Engineer: The target is a GIY-YIG domain-containing protein from Flavobacteriales, and its site spans helices and neighbouring strands and loops. The binder is a nanobody.

Target sequence: MDDYLVEFDDYKEFTVGEFIEILRRKKGRHLNDLKVKDLTYFNNQLITPGHGVYIFKEDDAIILVGKARNVSFTERIAKHLDIRPDAWFNRLMYVKSRQILGDNFKTTLDKTESFKEASLYAFEHYSLILINMENAKQIDQFESILRGTANPLNKYKTKTYSKNLVLKEI

Starting binder: ELQLVESGGGLVQAGGSLTVSCAASGRPISTYPSGWSRQAPGKERELVAVILYSGTTYYADTVKGRFTISRDNAKNTLYLQMNSLKPEDTAMYYCAAVGPGFTVNYYWGQGTQVTVSG

Structure prediction before any mutation:
């Protein structure tokens, strides 16, 4: 079941907590299988509006929560796959490379080698889910709620949200 | 799930050699950065050797030059070849692989005992 597209409005009667568990159990689209057209088309139909919230996951762990608010999923998600050491993807790859090498090894991997190892890991283990959404204010709010409740890399340090909030109230 | 089972431990004389193995199942070990840790009696577990996704290897200073980590992708098995063994190498040896997420989370085996006498 390679169902990577989620229509937010189909789940409006669910709580945030229930929806997070649904997202954790979905396989999504494995990054090694992701084609550029998959960000624009689903089952040969144009994804409309083609923006919203997206998540990277590893198995049932939500790794990163992002949004494509004023741009398409295609434009926004491509930036995450930029492996240049100075690209904004750096934080994700830096944290993963530190996990891989551990603090006990005094490695001198340069930025390029570090990002290569982390990006190869990401392509092998991460999957993508697109949460298609119409309303820009909903996109902003829902992205914030997921960052505050699903424990991703880009979670808030102090800001919290209730998992009992029902999606239609967003 | 990735599962790891170590074997090949035993009693060996100082100066001798031994290879321990880690049979992986459920997923290909080759797609995980992985390695070996050891825990001597009364000591904290310490990371001994790492092999990255690319095949690049790293070793603790205490074993560098004596130990070699490798993997056989066809057998889904990770190895640690230990040469010039010393009594200080006596420990339970554990296979490990990087787990999901960003917290320090590893898959672990149950361990295999290596005892160096003499």
């Amino acid at each position: 079941m390679d169902d990577y597209l989620v229509e937010f409005d189909d789940y409006k009667e669910f709580t945030v907590g229930e929806f997070i568990e649904i997202l954790r159990r979905k396989k999504g689209r494995h990054l090694n299988d992701l084609k550029v057209k998959d960000l624009t088309y689903f089952n040969n139909q144009l994804i409309t509006p083609g923006h919203g919230v997206y998540i990277f996951k590893e198995d049932d762990a939500i790794i990163l929560v992002g949004k494509a608010r004023n741009v398409s999923f295609t434009e926004r998600i491509a930036k995450h796959l930029d492996i240049r050491p100075d690209a904004w993807f750096n934080r994700l790859m830096y944290v993963k490379s530190r996990q891989i090498l551990g603090d006990n090894f005094k490695t001198t991997l340069d930025k390029t080698e570090s990002f290569k190892e982390a990006s190869l890991y990401a392509f092998e283990h991460y999957s993508l889910i697109l949460i298609n959404m119409e309303n820009a204010k909903q996109i902003d709010q829902f992205e914030s709620i997921l960052r505050g409740t699903a424990n991703p890399l880009n979670k808030y340090k102090t800001k919290t949200y209730s998992k009992n909030l029902v999606l239609k109230e967003i | 799930e990735l599962q790891l089972v170590e074997s090949g431990g035993g009693l060996v004389q100082a100066g001798g050699s031994l290879t321990v193995s880690c049979a992986a199942s459920g997923r290909p070990i080759s797609t995980y950065p992985s390695g070996w840790s050891r825990q001597a009696p009364g000591k904290e577990r310490e990371l001994v050797a790492v092999i990255l996704y690319s095949g690049t290897t790293y070793y603790a200073d205490t074993v560098k030059g004596r130990f070699t980590i490798s993997r056989d992708n066809a057998k889904n098995t990770l190895y640690l070849q230990m040469n010039s063994l010393k009594p200080e190498d006596t420990a339970m040896y554990y296979c490990a692989a990087v787990g999901p997420g960003f917290t320090v989370n590893y898959y672990w085996g149950q361990g295999t005992q290596v005892t160096v006498s003499g």

Analyst: All structures and binding effects here are computed, not measured. Numbering runs sequentially along each chain, without an antibody scheme. The site offers acidic residues, including E58, D59 and E117, and hydrophobic ones, including I100, L101, F105 and Y121.

Engineer: Binder Y58, in CDR2, rests against target L101, F105, T107 and L109. In CDR3, G99 grazes target K96, Q99 and Y121, while Y107 has no lasting contact. Suppose Y58I, G99R and Y107P are introduced. What happens to binding?

Analyst: It likely improves, and this becomes the running best. I58 keeps target L101 and F105, P107 makes no stable contact, and R99 forms salt bridges with target E58 and D59. Pairing a positive charge with two acids plausibly helps, though no mutation is isolated.

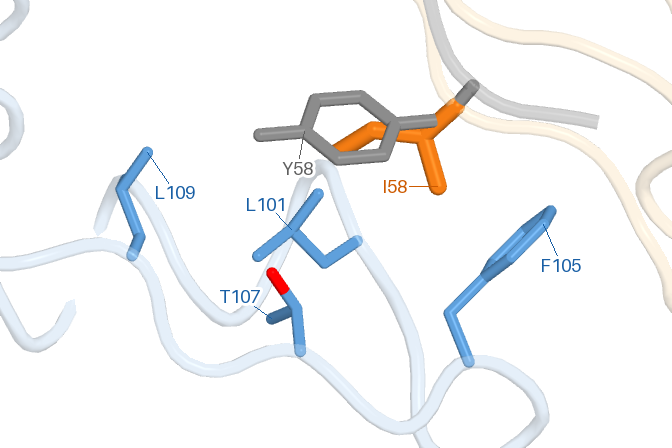
Y58I beside target L101, F105, T107 and L109, with the old side chain gray, the new one orange and target residues blue. Here and below, any dashes link polar atoms that lie close in one sampled model; some don't hold up in repeat predictions, and the text doesn't count them.

Engineer: In CDR2, L52 touches target L109 and E117, and I58 touches target L101 and F105. Binder R99 holds its salt bridges. Summarise the consequence of L52I, I58V and R99N.

Analyst: Greatly reduced predicted binding, with no reliable placement of the binder. Asparagine lacks arginine's charge and reach, which may contribute.

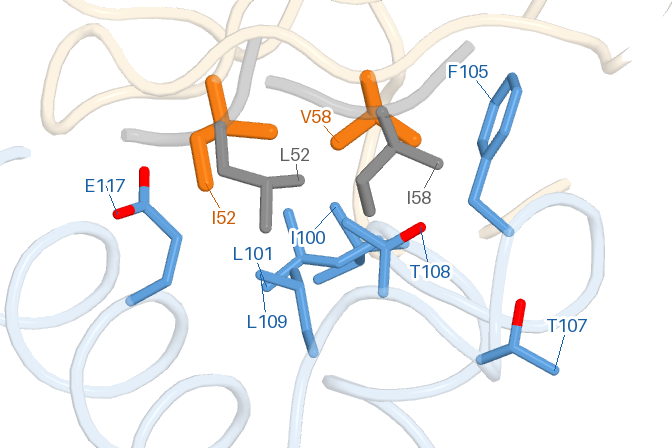
L52I and I58V with target L101, F105, L109 and E117.

Engineer: Y32, in CDR1, leans on target H125. Y53, in CDR2, meets target L120 and E124 and has a backbone hydrogen bond to E117. Should I expect Y32N and Y53S, with R99G at the bridging arginine, to boost binding?

Analyst: No, expect a steep decline. The model finds no convincing arrangement, perhaps because two aromatic contacts and the charge pairing go at once.

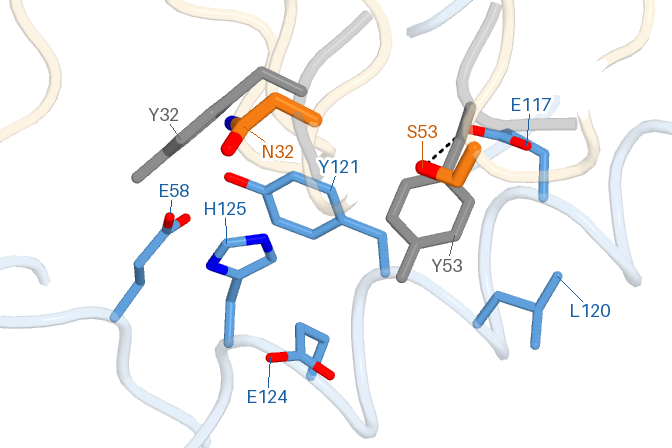
Y53S and Y32N with target E117, L120, E124 and H125.

Engineer: Binder Y53 still meets target E117, L120 and E124. In CDR3, V98 touches target I100, and F102 touches target E58 and A61. Is binding enhanced by Y53S, V98S and F102I?

Analyst: No, it is predicted to be essentially unaltered, so the running best stays. The binder shifts, with hydrogen bonds from S53 to target E117, S98 to target K96, and a backbone one between I102 and target Q99. These may offset lost packing and the lost bridge to target D59.

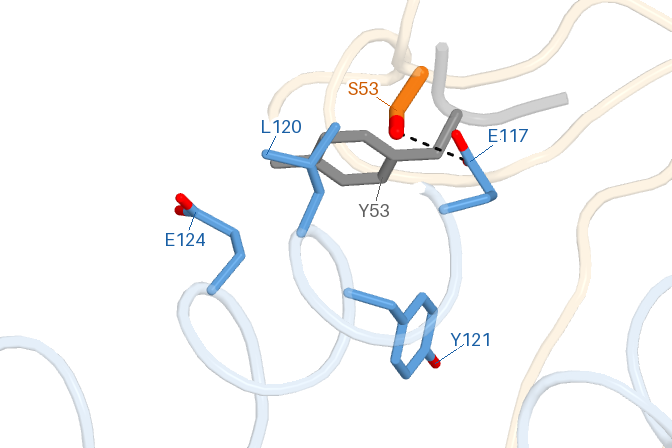
Y53S with target E117, L120, Y121 and E124.

Engineer: R27, in CDR1, pairs with target D59. Binder L52 contacts target L109 and E117, and I58 contacts target L101 and F105. Following R27N, L52Y and I58Y, how does the binder compare with the running best?

Analyst: It is predicted to bind far worse. Tyrosine might crowd position 52, but there is no trustworthy structure to explain the drop.

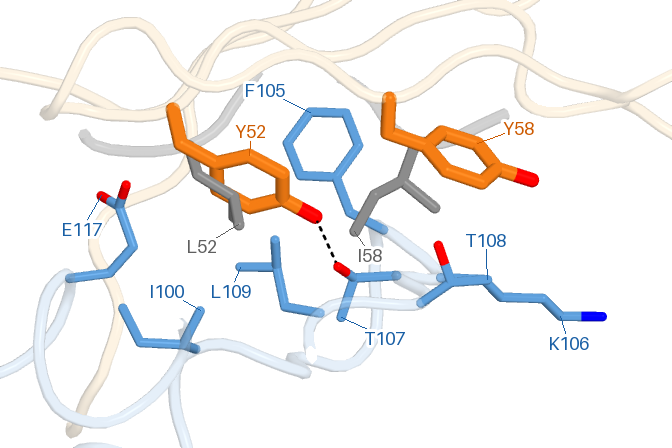
L52Y and I58Y with target F105, T107, L109 and E117.

Engineer: Binder S54 touches target K116 and hydrogen-bonds to E117. Binder Y59 skims target F105, and G101 skims target I63, K96 and L153. Suppose this round brings S54G, Y59A and G101P. What happens?

Analyst: Binding probably weakens. G54 keeps only the backbone bond to target E117, A59 remains peripheral, and P101 meets target I63 while F102 leaves target E58. Losing the serine hydroxyl or stiffening CDR3 could be responsible.

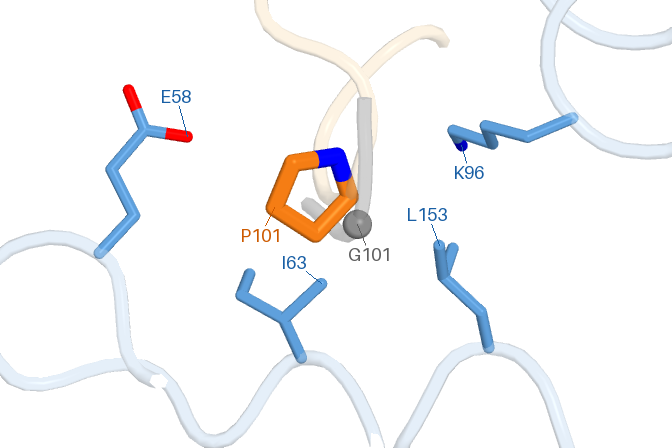
G101P with target E58, I63, K96 and L153.

Engineer: Binder Y32 sits against target H125, L52 against target L109 and E117, and F102 against target E58 and A61. Summarise the effect of Y32R, L52F and F102L.

Analyst: Sharply reduced binding is predicted, without a dependable bound structure. Position 52 may be sensitive to shape, though the other mutations could matter as much.

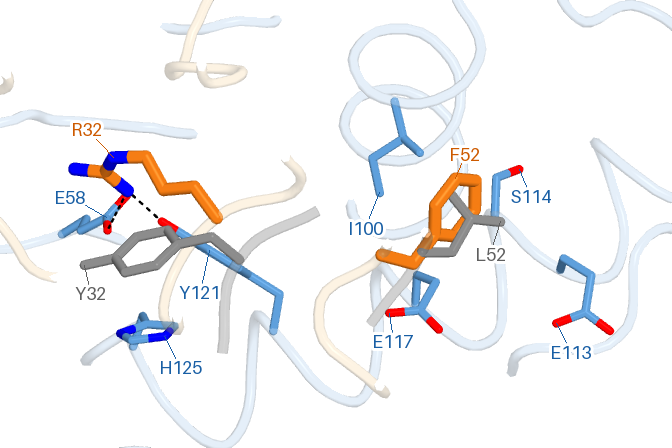
L52F and Y32R with target E117, Y121 and H125.

Engineer: P33, in CDR1, nestles against target I100 and Y121, and P100, in CDR3, against target K96 and Y121. Binder I58 covers target L101 and F105. Should I expect a boost from P33K, I58L and P100N?

Analyst: No, expect a large decline, with no clear docking position. Flexible polar residues probably substitute poorly for rigid, nonpolar prolines around target Y121.

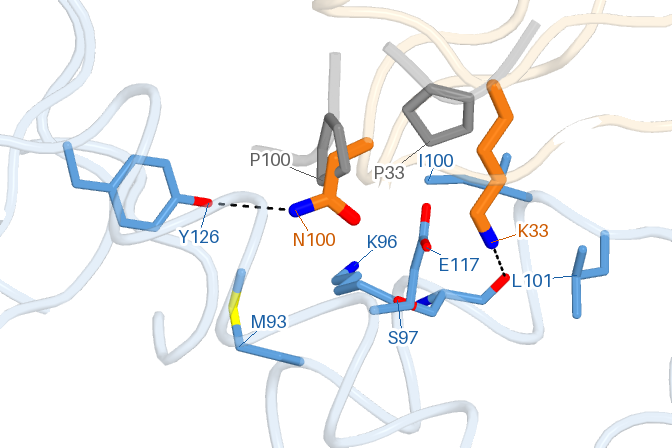
P100N and P33K with target K96, I100, L101 and E117.

Engineer: Is binding enhanced by Y32N, I58L and R99G? The old residues contact target H125, the L101 and F105 patch, and the E58 and D59 pair, respectively.

Analyst: No, it is predicted to be greatly diminished, and the binder's placement is uncertain. Y32N and R99G also feature in the third round's decline, making them likelier causes than the conservative I58L.

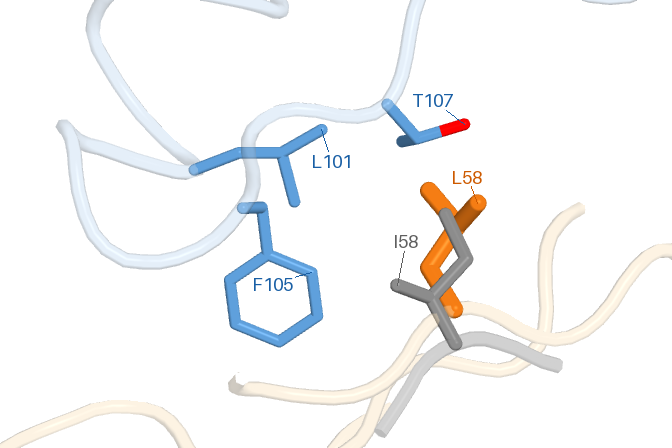
I58L with target L101, F105 and T107.

Engineer: Binder R27 pairs with target D59, Y53 meets target E117, L120 and E124, and I58 meets target L101 and F105. Following R27I, Y53I and I58V, how does the binder compare?

Analyst: It is predicted to bind better and becomes the running best. I53 keeps the backbone bond and fits against target E117, L120 and Y121, while V58 touches target F105 and T108. I27 loses the salt bridge, and S54 loses a hydrogen bond to target E117. Isoleucine's fit along the helix may outweigh those losses, but its share cannot be separated.

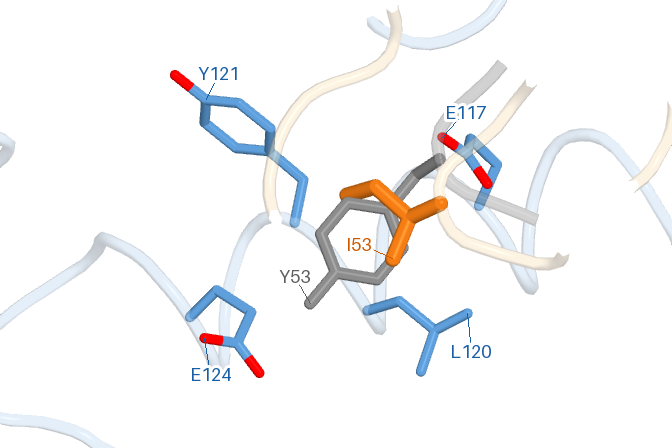
Y53I with target E117, L120, Y121 and E124.

Engineer: Binder V98 touches target I100, R99 bridges target E58 and D59, and F102 lies on target E58 and A61. Suppose V98W, R99N and F102N go in. What happens?

Analyst: Binding probably weakens. W98 still touches target I100, N99 hydrogen-bonds to target E58 and Y121, and N102 makes only glancing contact. Neutral hydrogen bonds seem not to make up for the salt bridges and aromatic packing.

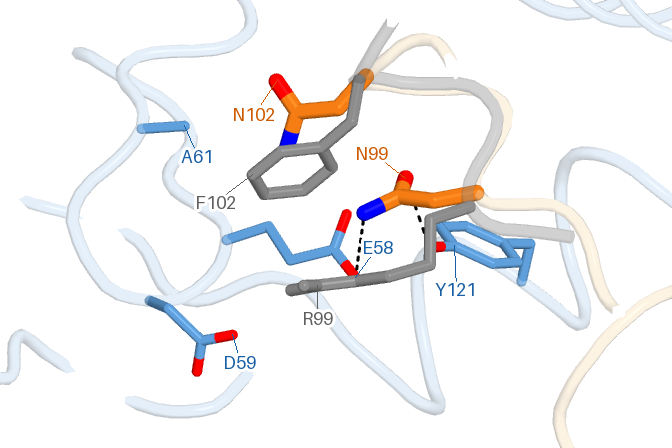
R99N and F102N with target E58, D59, A61 and Y121.

Engineer: Binder Y32 now contacts target Y121 and H125, V58 contacts target F105 and T108, and F102 contacts target E58 and A61. Summarise the consequence of Y32S, V58L and F102A.

Analyst: Reduced predicted binding. L58 retains target F105, but S32 and A102 scarcely reach the target, and V98 loses target I100. Removing two rings likely leaves the interface underfilled.

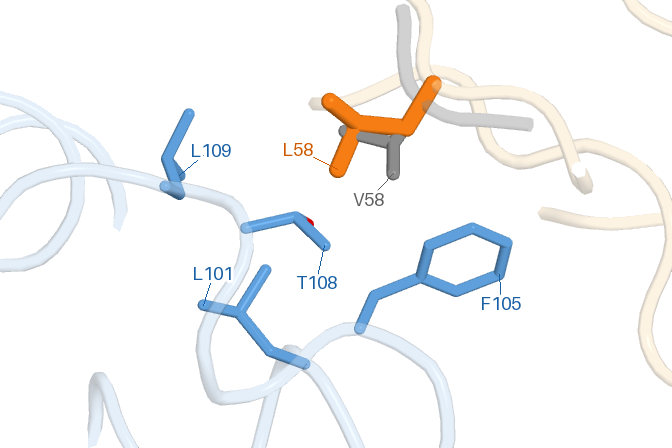
V58L with target L101, F105, T108 and L109.

Engineer: Binder I53 lies along target E117, L120 and Y121. R99 and F102 share target E58, also reaching target D59 and A61 respectively. Should I expect I53F, R99S and F102V to boost binding?

Analyst: No, expect a decline. The binder moves, putting F53 against target L120 and E124, and V102 against target I63, P152 and L153. S99 has a backbone bond to target K96, but the new contacts apparently cannot replace the salt bridges and packing on target Y121.

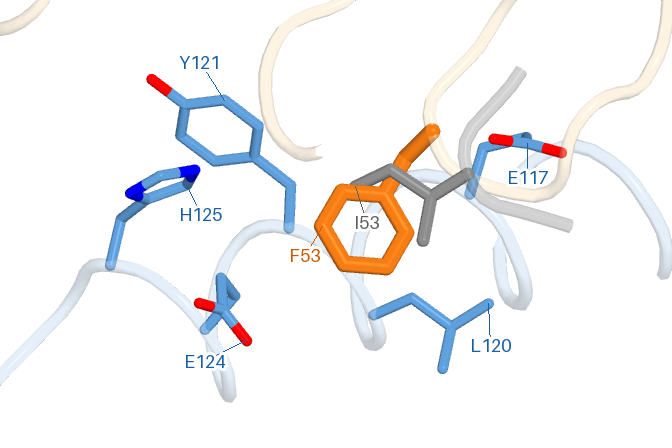
I53F with target E117, L120, Y121 and E124.

Engineer: T56, in CDR2, brushes target L109, and V58 rests on target F105 and T108. Is binding enhanced by T56I and V58Y, with R99G at the bridging arginine?

Analyst: No, the model has it diminished. The binder repositions, and I56 meets target E113, but Y58 and G99 hardly engage and F102 loses its packing. Without the arginine, CDR3 may be less well anchored.

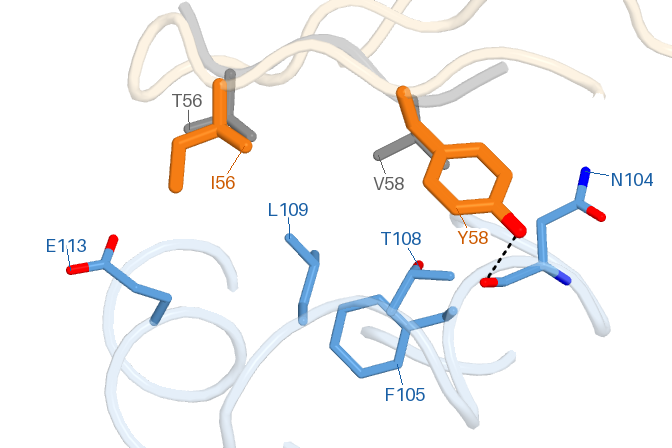
V58Y and T56I with target F105, T108, L109 and E113.

Engineer: T31, in CDR1, touches target E124 and has a backbone bond to H125. Binder Y32 meets target Y121 and H125, and L52 meets target L109 and E117. Following T31I, Y32F and L52R, how does the binder compare?

Analyst: It is expected to bind far worse, and no credible complex emerges. Despite the nearby acids, arginine may not fit leucine's space, though the CDR1 mutations are also suspects.

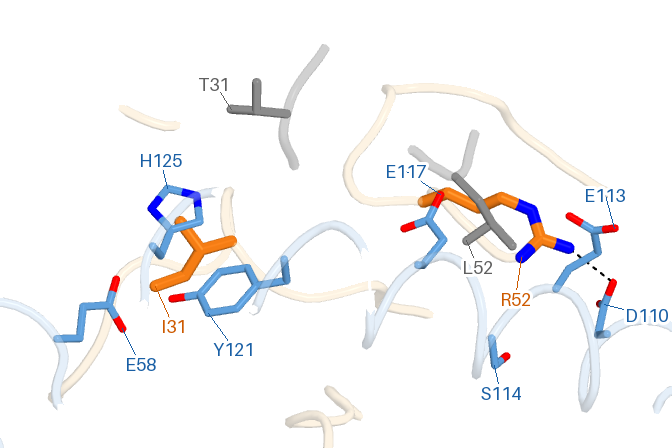
L52R and T31I with target E113, E117, Y121 and H125.

Engineer: Binder P33 adjoins target I100 and Y121, I53 adjoins target E117, L120 and Y121, and R99 pairs with target E58 and D59. Suppose P33L, I53R and R99F are introduced. What happens?

Analyst: Binding probably weakens greatly, with no settled binding mode. Phenylalanine cannot form salt bridges, and the larger residues at 33 and 53 may crowd the target helix.

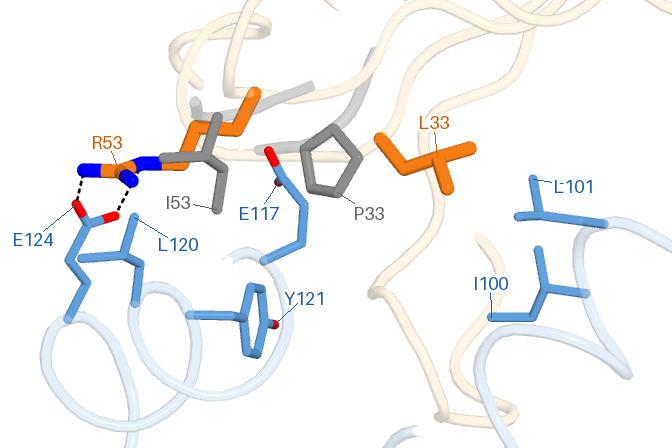
I53R and P33L with target I100, E117, L120 and Y121.

Engineer: Binder I27 and, in CDR3, V104 have no persistent contacts, while V58 touches target F105 and T108. Summarise the consequence of I27R, V58Y and V104P.

Analyst: Enhanced predicted binding, so all three carry forward. R27 restores its bridge to target D59, and Y58 spreads over target L101, T107 and L109. Both plausibly help. P104 has no steady contact, so any contribution might come through loop shape.

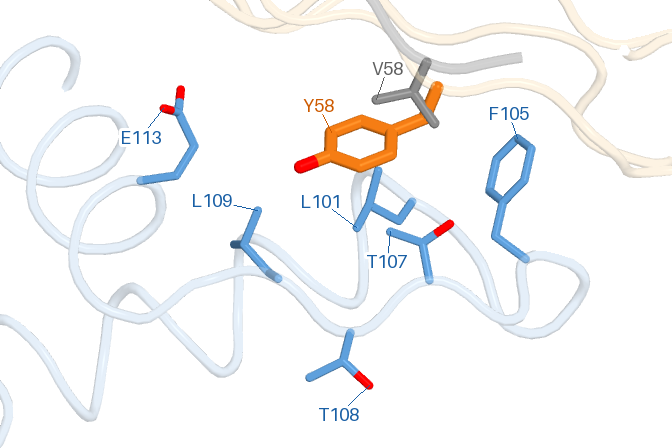
V58Y with target L101, F105, T107 and L109.

Engineer: Which design is best overall?

Analyst: That one, which differs from the start by Y53I, G99R, V104P and Y107P. Its predicted binding is far better than the start's, with moderate confidence in the modelled interface.

Final binder: ELQLVESGGGLVQAGGSLTVSCAASGRPISTYPSGWSRQAPGKERELVAVILISGTTYYADTVKGRFTISRDNAKNTLYLQMNSLKPEDTAMYYCAAVRPGFTPNYPWGQGTQVTVSG

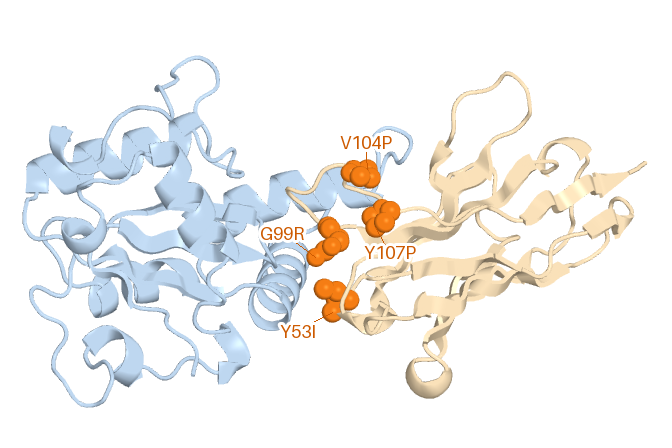
The whole final complex, with the target pale blue, the binder pale orange and side chains that differ from the start as orange spheres.

Engineer: What does this target want from a binder?

Analyst: The predictions favor positive charge facing target E58 and D59. Binder R99 reaches both, and every variant replacing it fares worse. R27 adds a bridge but appears more dispensable.

Along the target helices, they favor aromatic Y32, compact P33 and P100, and aliphatic L52 and I53 on the binder, with small hydroxyl residues at 54 and 56 hydrogen-bonding to target E113. Binder L47, V50 and Y58 cover the hydrophobic patch around target L101, and position 58 also accepts isoleucine or valine. A sizeable hydrophobic residue seems to suit binder position 102.

Because the mutations come in groups, these preferences are inferences. The predictions argue most against removing the binder's charge at 99, replacing L52 or P33, or trading the rings at 32 and 102 for small or polar side chains.